The target is a histidine kinase from Paenimyroides.

Target sequence: MHLAHIAFPENHYKLNIQIDDYSLANTSIEFRSELIRVIQEAFTNIIKHAKASQVDLWIYREIGKLCVVIKDNGKGMASGSKQNTMGIGNMKARLKKFEADFVLNSDDTGVEITISIPENTIKRNHETADL

Starting minibinder sequence: MPDRAQLQAILKDNRIRLGAAETDKPIVFKARKIDEVPDDLGDLLPGRSRATLSFIKEIIRDFAEAVRDQ

In silico complex, binder last:
């Protein structure tokens, strides 16, 4: 679990990643693959629309769930209808089998996507396990 | 829903609990193209599982692609 700060100076972007060592422990390959695609969609939408210079990604565990937070430091969305154009519907559909819950908060300091996934839906089983 | 201060407290507690002091320094690299993202992330973030490192590597790659296509 350590903070990774990645700078893209020619594009004026920074990516900060904080994932503790146990957040992804005992998770299925299928879940991790789908989560990566959701995060990719979020990155694309933030970079395309938010006029941000920094994106933060946090992945941590709470009681009974895995939490994923994606936050930018941009100006946020101009209207609430833009939440549907962030691709949140596609992200929800992608994680629906894991019973994920999505909360989108937007104001003039940025956009924050919070995803809560029940721990029992993402567990690795012996047929799909890697370490 | 945790606010930012609660998130930082949770992450700090996990860091302390997990004994992560050797890796507190951030990794800084420049990526102008996707092929400039290090393939050997494990040397930069020692002590993490293969699954976690693979995940972080894909996240960095995806971000670099999104930024480049800007």
């Amino acid at each position: 679990m350590h903070l990774a700060h990645i700078a893209f100076p020619e594009n004026h972007y920074k990516l900060n990643i904080q994932i503790d060592d146990y957040s992804l422990a005992n998770t299925s390959i299928e879940f991790r693959s789908e989560l990566i695609r959701v995060i990719q969609e979020a990155f694309t939408n933030i970079i395309k629309h938010a006029k941000a210079s920094q994106v933060d990604l946090w992945i941590y565990r709470e009681i009974g769930k895995l939490c994923v937070v994606i936050k930018d430091n941009g100006k946020g969305m101009a209207s609430g209808s833009k939440q549907n154009t962030m691709g949140i519907g596609n992200m929800k559909a992608r994680l629906k089998k894991f019973e994920a819950d999505f909360v989108l908060n937007s104001d003039d300091t940025g956009v924050e996507i919070t995803i809560s996934i029940p721990e029992n839906t993402i567990k690795r089983n012996h047929e799909t396990a890697d370490l | 829903m945790p606010d930012r201060a609660q998130l930082q407290a949770i992450l700090k507690d996990n860091r302390i609990r997990l004994g992560a002091a050797e890796t507190d320094k951030p990794i800084v690299f420049k990526a102008r193209k996707i092929d400039e993202v290090p393939d050997d992330l494990g040397d930069l973030l020692p002590g993490r599982s293969r699954a976690t490192l693979s995940f972080i590597k894909e996240i960095i790659r995806d971000f670099a692609e999104a930024v480049r296509d800007q």

All structures and outcomes described here are model-based predictions, and none has been tested experimentally.

## Variant 1: Phe55Ser

With Phe55Ser in place, predicted binding was far weaker than for the starting design, which remained the current lead. Phe55, on the binder's second helix, had sat among the target's Ile19, Leu24, Arg32, Leu35, Ile36, Ile39 and Ile59. The serine variant could not be placed reliably, probably because a small polar side chain cannot fill this largely hydrophobic pocket.

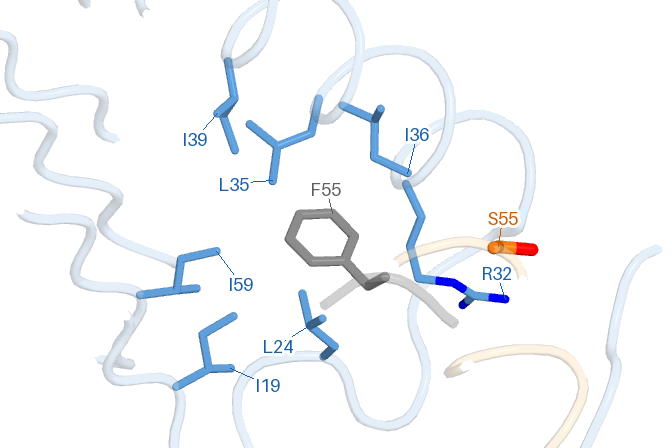
Phe55Ser laid onto the earlier pose, with the old side chain gray, the new one orange and target residues including Leu24, Leu35 and Ile39 blue. In every panel, a dashed line is a polar contact in that particular model; only those that persist from model to model count as bonds in the text.

## Variant 2: Phe63His

Carrying Phe63His, the binder was predicted to bind far worse than the current lead. Two turns along the same helix, Phe63 had contacted the target's Phe8, Tyr13, Lys14, Leu15, Phe43, Ile47 and Val55. Histidine gave no dependable pose, suggesting that its smaller, more polar ring suited these surroundings poorly.

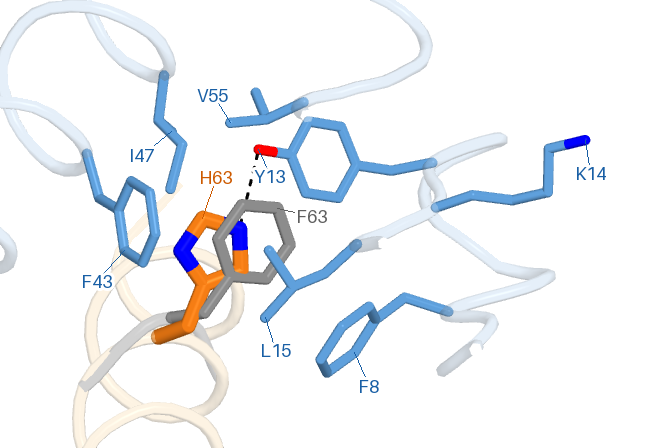
Phe63His with target residues including Phe8, Tyr13, Leu15 and Phe43.

## Variant 3: Thr52Leu + Gln70Met

For Thr52Leu + Gln70Met, the predicted outcome was essentially unchanged affinity. On the second helix, leucine rested against the target's Ile19 and Asp21, which threonine had only grazed. At the binder's C-terminus, methionine kept glutamine's contact with target Ile47 and added Tyr13. Some packing was lost elsewhere, perhaps offsetting these additions, and neither edit was kept.

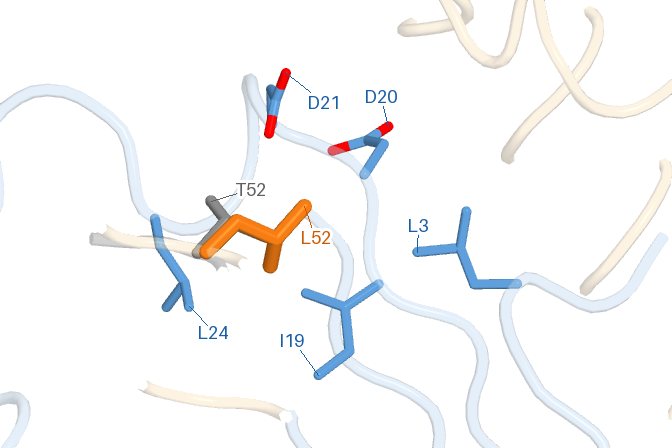
Thr52Leu with target residues including Ile19, Asp21 and Leu24.

## Variant 4: Ile60Val

With Ile60Val in place, modelled binding was about the same as for the current lead. The shorter side chain on the second helix still reached target Ile6 but lost Ile17, while binder Ala31 gained a backbone hydrogen bond to target Ala7. The missing methyl group appeared dispensable in this pose, but the edit was not adopted.

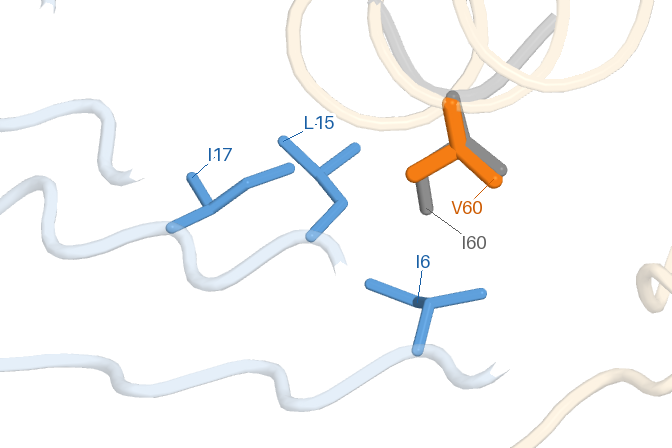
Ile60Val with the target's Ile6, Leu15 and Ile17.

## Variant 5: Thr23Gln + Ala66Ile

Carrying Thr23Gln + Ala66Ile, the binder was expected to bind much like the current lead. Loop position 23 made no lasting target contact with either side chain. On the second helix, Ile66 lay against the target's Phe43, Thr44 and Ile47, a patch alanine had only skimmed. Binder Arg15 and Leu18 meanwhile lost contacts, and the pair was set aside.

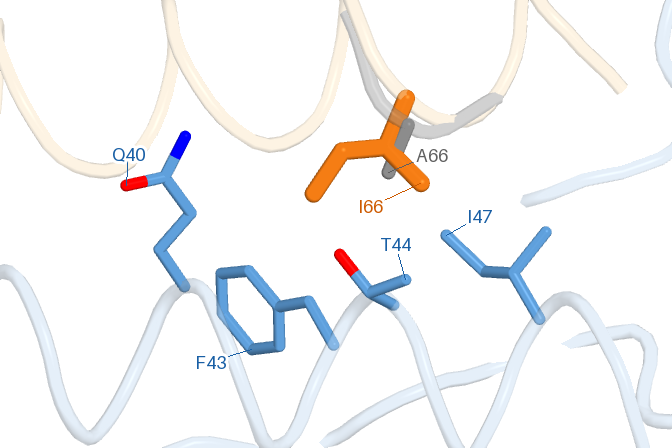
Ala66Ile with the target's Gln40, Phe43, Thr44 and Ile47.

## Variant 6: Phe29Ile + Ile59Val

For Phe29Ile + Ile59Val, the prediction was no appreciable change in affinity. On the binder's third strand, Ile29 preserved the contact with target Ile6 and made backbone hydrogen bonds to His5 and Ala7. On the second helix, Val59 lost target Ile36 but retained Ile39, Phe43 and Leu57. Smaller hydrophobic residues seemed tolerable here, though neither was carried forward.

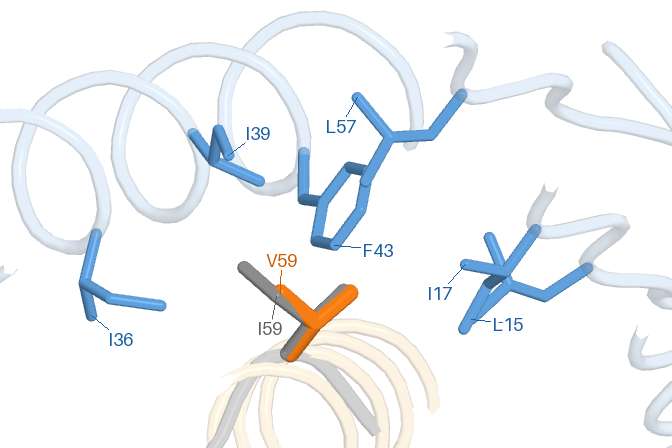
Ile59Val with target residues including Ile36, Ile39, Phe43 and Leu57.

## Variant 7: Arg15Gln + Phe29Leu

With Arg15Gln + Phe29Leu in place, computed binding roughly matched the current lead, which stood. Glutamine on the second strand gave up arginine's contact with target Met1. Binder Leu29 behaved as isoleucine had, touching target Ile6 and bonding through its backbone to His5 and Ala7. Position 29 apparently did not need an aromatic ring.

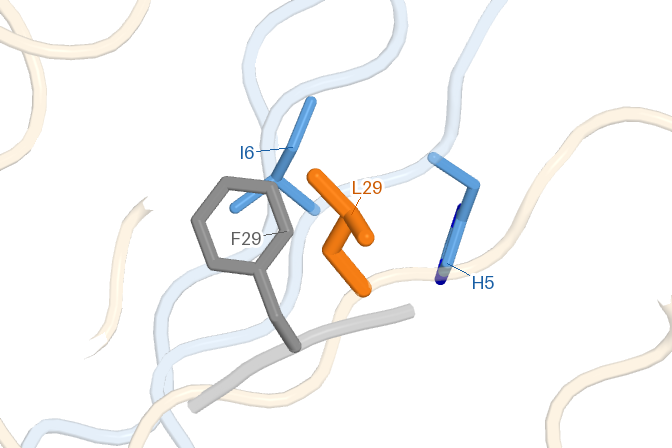
Phe29Leu with the target's His5 and Ile6.

## Variant 8: Ala20Met

Carrying Ala20Met, the binder was predicted to bind like the current lead. This loop alanine had brushed target Met1, and the longer methionine found no stable partner, while binder Ile60 lost target Ile17. Hydrophobic bulk probably offered little without a surface to bury it against, and the edit was dropped.

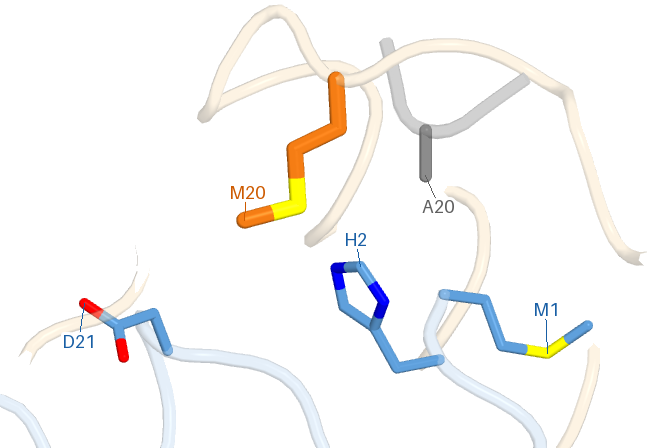
Ala20Met with the target's Met1, His2 and Asp21.

## Variant 9: Met1Ser

For Met1Ser, the predicted outcome was a gain of affinity, and this variant became the current lead. The binder's N-terminal methionine had scarcely reached target Asn105, and serine made no persistent contact. Binder Leu11 and Leu18 lost their packing against target Trp58 and Asp20, respectively. These contacts did not explain the gain.

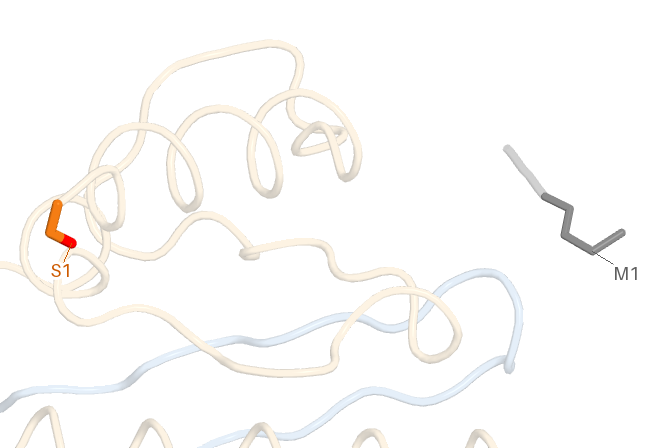
Met1Ser with the old binder laid onto the new pose and no target residue near enough to draw.

## Variant 10: Phe63His

With Phe63His placed in the new lead, predicted binding was far weaker. Phenylalanine had again been surrounded by the target's Phe8, Tyr13, Leu15, Phe43, Ile47 and Val55, and histidine again left the binder's placement uncertain. The repeat strengthened the inference that this pocket favored a large nonpolar side chain.

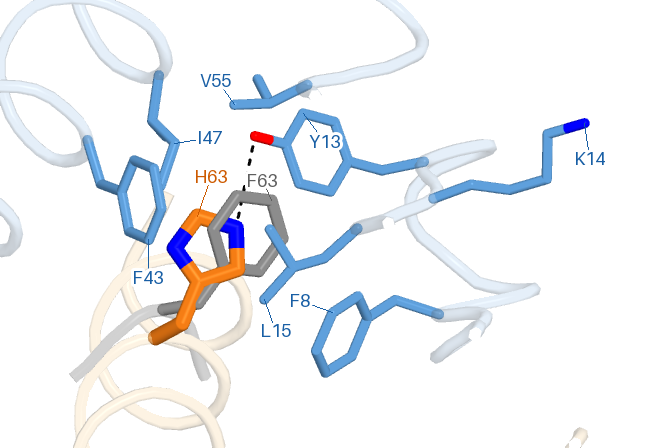
Phe63His with target residues including Tyr13, Phe43, Ile47 and Val55.

## Variant 11: Ala9Val + Asp62Ala

Carrying Ala9Val + Asp62Ala, the binder was predicted to bind far better than the current lead, and its pose shifted. On the first strand, where Ala9 had lacked a steady partner, Val9 packed against target Leu15 and formed a backbone hydrogen bond with it. On the second helix, Ala62 kept aspartate's contact with target Gln40 and added Phe43.

The binder's first strand now paired along the target strand running from Tyr13 to Ile19. Binder Asp3 extended the pairing to target Asp21, despite their like charges, while binder Ile27 and Phe29 lost contacts with the target's His5 to Ala7 loop.

Valine's preference for strands may have encouraged this arrangement, and removing a charge near target Phe43 may have helped the helix settle. Neither edit was tested alone, so the credit belonged to the pair. Both joined Met1Ser in the current lead.

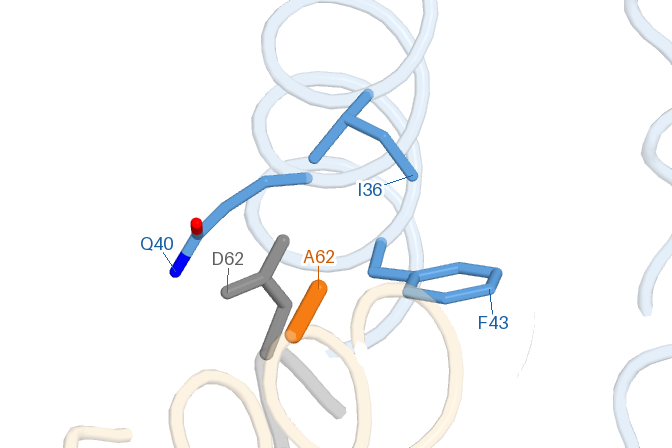
Asp62Ala with the target's Ile36, Gln40 and Phe43.

## Variant 12: Leu11Val

For Leu11Val, computed affinity was about unchanged, and the edit was not kept. Valine preserved the first strand's backbone hydrogen bond to target Tyr13 but lost leucine's packing against Phe8 and Tyr13. Binder Ile10 picked up target Phe8, which may have compensated.

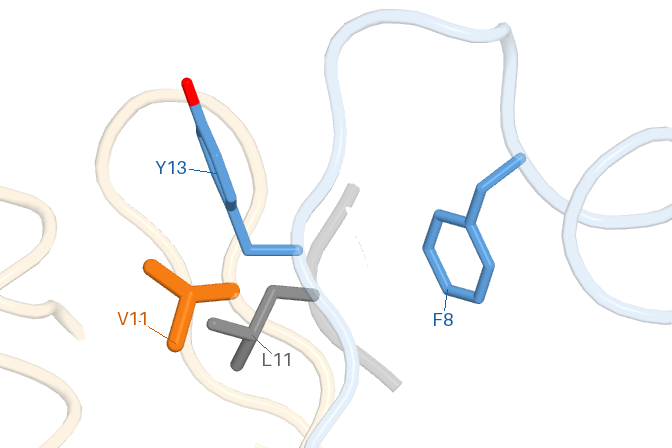
Leu11Val with the target's Phe8 and Tyr13.

## Variant 13: Ala51Val

With Ala51Val in place, predicted binding was weaker than for the current lead. Alanine on the second helix had made no sustained contact, whereas valine reached target Arg32. Elsewhere, binder Leu11 lost its packing against target Tyr13, and binder Asp13 and Ala31 lost contacts with target Phe8. The branched side chain, less suited to helices, may have nudged the binder out of position. Alanine stayed.

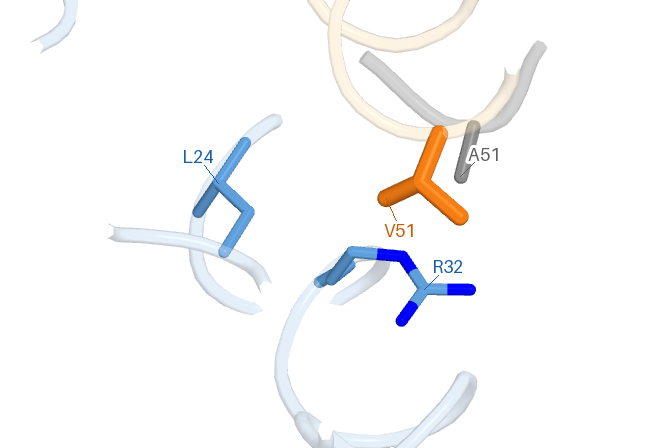
Ala51Val with the target's Leu24 and Arg32.

## Variant 14: Gln8Glu + Arg48His

Carrying Gln8Glu + Arg48His, the binder was expected to bind worse than the current lead. On the first strand, Glu8 exchanged glutamine's hydrogen bond to target Asn16 for a salt bridge with Lys14. In a binder loop, His48 hardly reached target Asp21, with which arginine had formed a salt bridge. Either change could have contributed, and both were discarded.

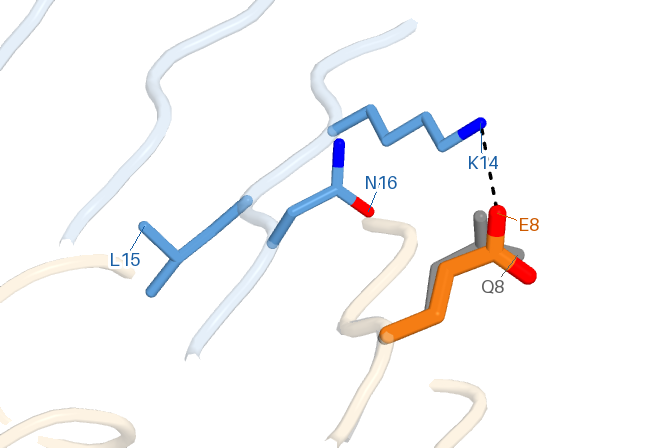
Gln8Glu with the target's Lys14, Leu15 and Asn16.

## Variant 15: Phe55Tyr

For Phe55Tyr, the predicted outcome was a loss of affinity. Tyrosine hydrogen-bonded to the backbone of target Arg32 and Ile36 but lost phenylalanine's contacts with target Ile39 and Ile59. Backbone pairing to target Ile19 and Asp21 also disappeared. Accommodating the hydroxyl probably displaced the ring within its hydrophobic pocket, and the current lead kept phenylalanine.

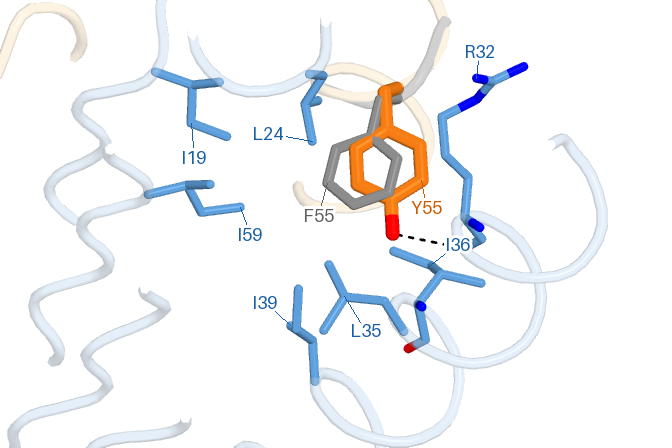
Phe55Tyr with target residues including Arg32, Ile36, Ile39 and Ile59.

## Variant 16: Leu7Thr + Val67Ala

With Leu7Thr + Val67Ala in place, modelled binding was far weaker than for the current lead. On the first strand, Thr7 kept the backbone hydrogen bond to target Ile17 but lost leucine's packing there. On the second helix, Val67 had contacted target Phe8, Tyr13 and Ile47, whereas alanine only grazed Ile47. Reduced hydrophobic burial was the likely cause, though each edit's share was unknown. Neither was retained.

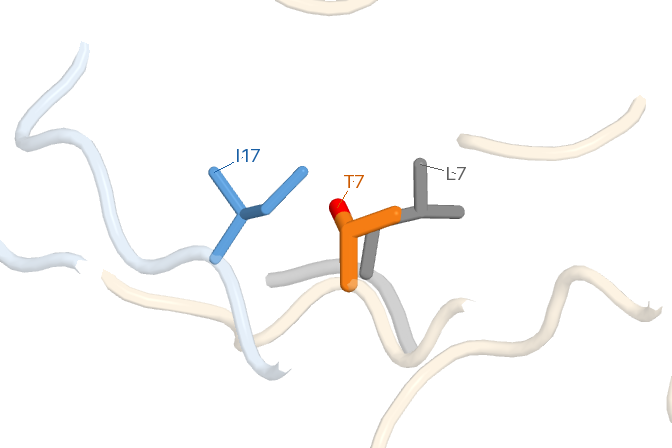
Leu7Thr with the target's Ile17.

## Variant 17: Gln8Glu

Carrying Gln8Glu alone, the binder was predicted to bind worse than the current lead, so glutamine stayed. Glutamate again gained the salt bridge with target Lys14 and lost the hydrogen bond to Asn16. Binder Asp3 and Ala5 also lost their backbone pairing, and binder Arg4 its salt bridge with target Asp20. The new charge pair apparently could not repay these losses, even with binder Arg48 intact.

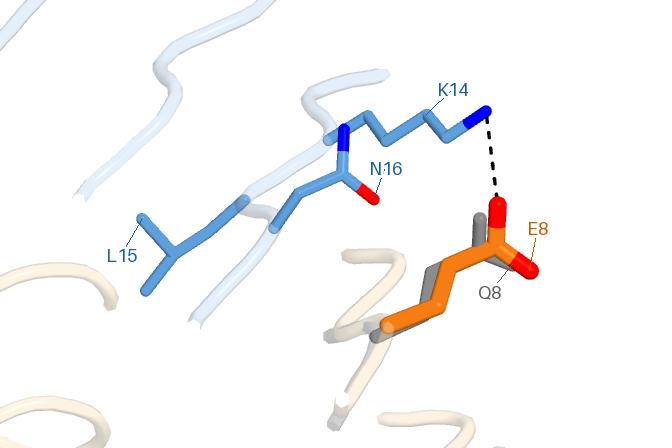
Gln8Glu beside target residues Lys14, Leu15 and Asn16.

## Variant 18: Asp13Leu + Ala62Val

For Asp13Leu + Ala62Val, the prediction was a large loss of affinity, with a shifted pose. Binder loop residue Asp13 had made a backbone hydrogen bond to target Phe8, whereas leucine lay against Ile19. On the second helix, Val62 still touched target Gln40 and Phe43, but binder Asp3 and Arg4 lost contacts with target Asp21 and Asp20. Leucine may have favored another placement, or valine may have crowded the helix face. The effects were not separated, and both edits were dropped.

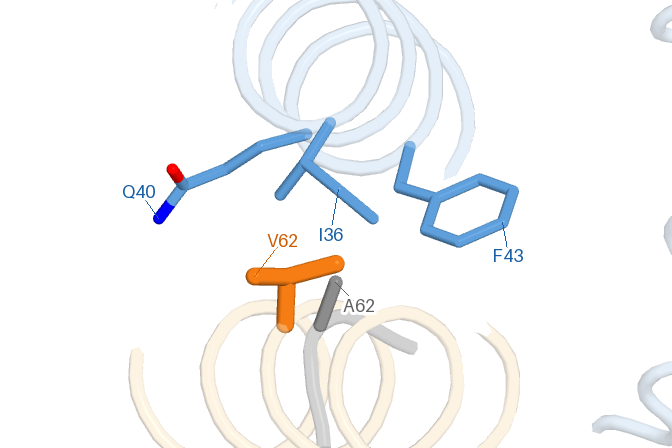
Ala62Val with the target's Ile36, Gln40 and Phe43.

## The resulting design

The best design overall carried Met1Ser + Ala9Val + Asp62Ala. It was predicted to bind far better than the starting design, with a confidently modelled interface.

Final sequence: SPDRAQLQVILKDNRIRLGAAETDKPIVFKARKIDEVPDDLGDLLPGRSRATLSFIKEIIRAFAEAVRDQ

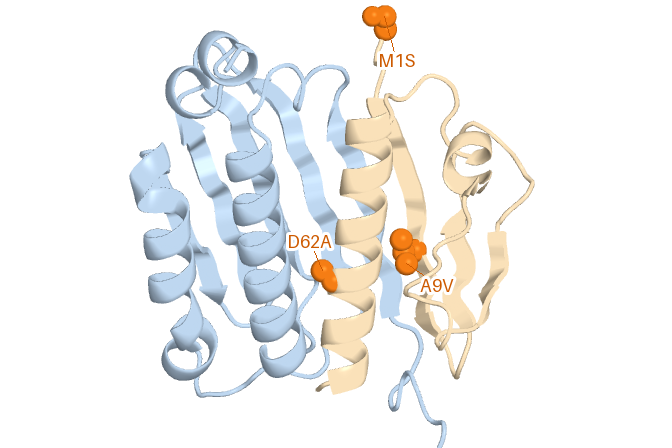
The whole final complex, with the target pale blue, the binder pale orange and the side chains from Met1Ser + Ala9Val + Asp62Ala as orange spheres.

## What the predictions favored

The predictions favored a hydrophobic helix face anchored by binder Phe55, near target Leu24, Leu35 and Ile39, and binder Phe63, near target Tyr13, Leu15 and Phe43. Binder Ile59 and Val67 supplied aliphatic packing around these anchors, and the best design had alanine at positions 51 and 62.

Beside the helix, they favored a binder strand paired with the target's backbone from Tyr13 to Asp21. Its hydrophobic Leu7 and Val9 covered target Ile17 and Leu15, while its neutral Gln8 hydrogen-bonded to target Asn16. Binder Arg4 and Arg48 met the negative charges of target Asp20 and Asp21. Support for binder positions 7, 9, 48, 59, 62 and 67 came only from contacts and combined edits, and Arg4 was never varied.

The predictions argued against more polar replacements for either phenylalanine anchor, glutamate at position 8, valine at 51, trimming 7 and 67 together, and combining leucine at 13 with valine at 62. Added contacts often brought no predicted benefit, so a new one was best judged by whether the anchors and strand pairing survived it.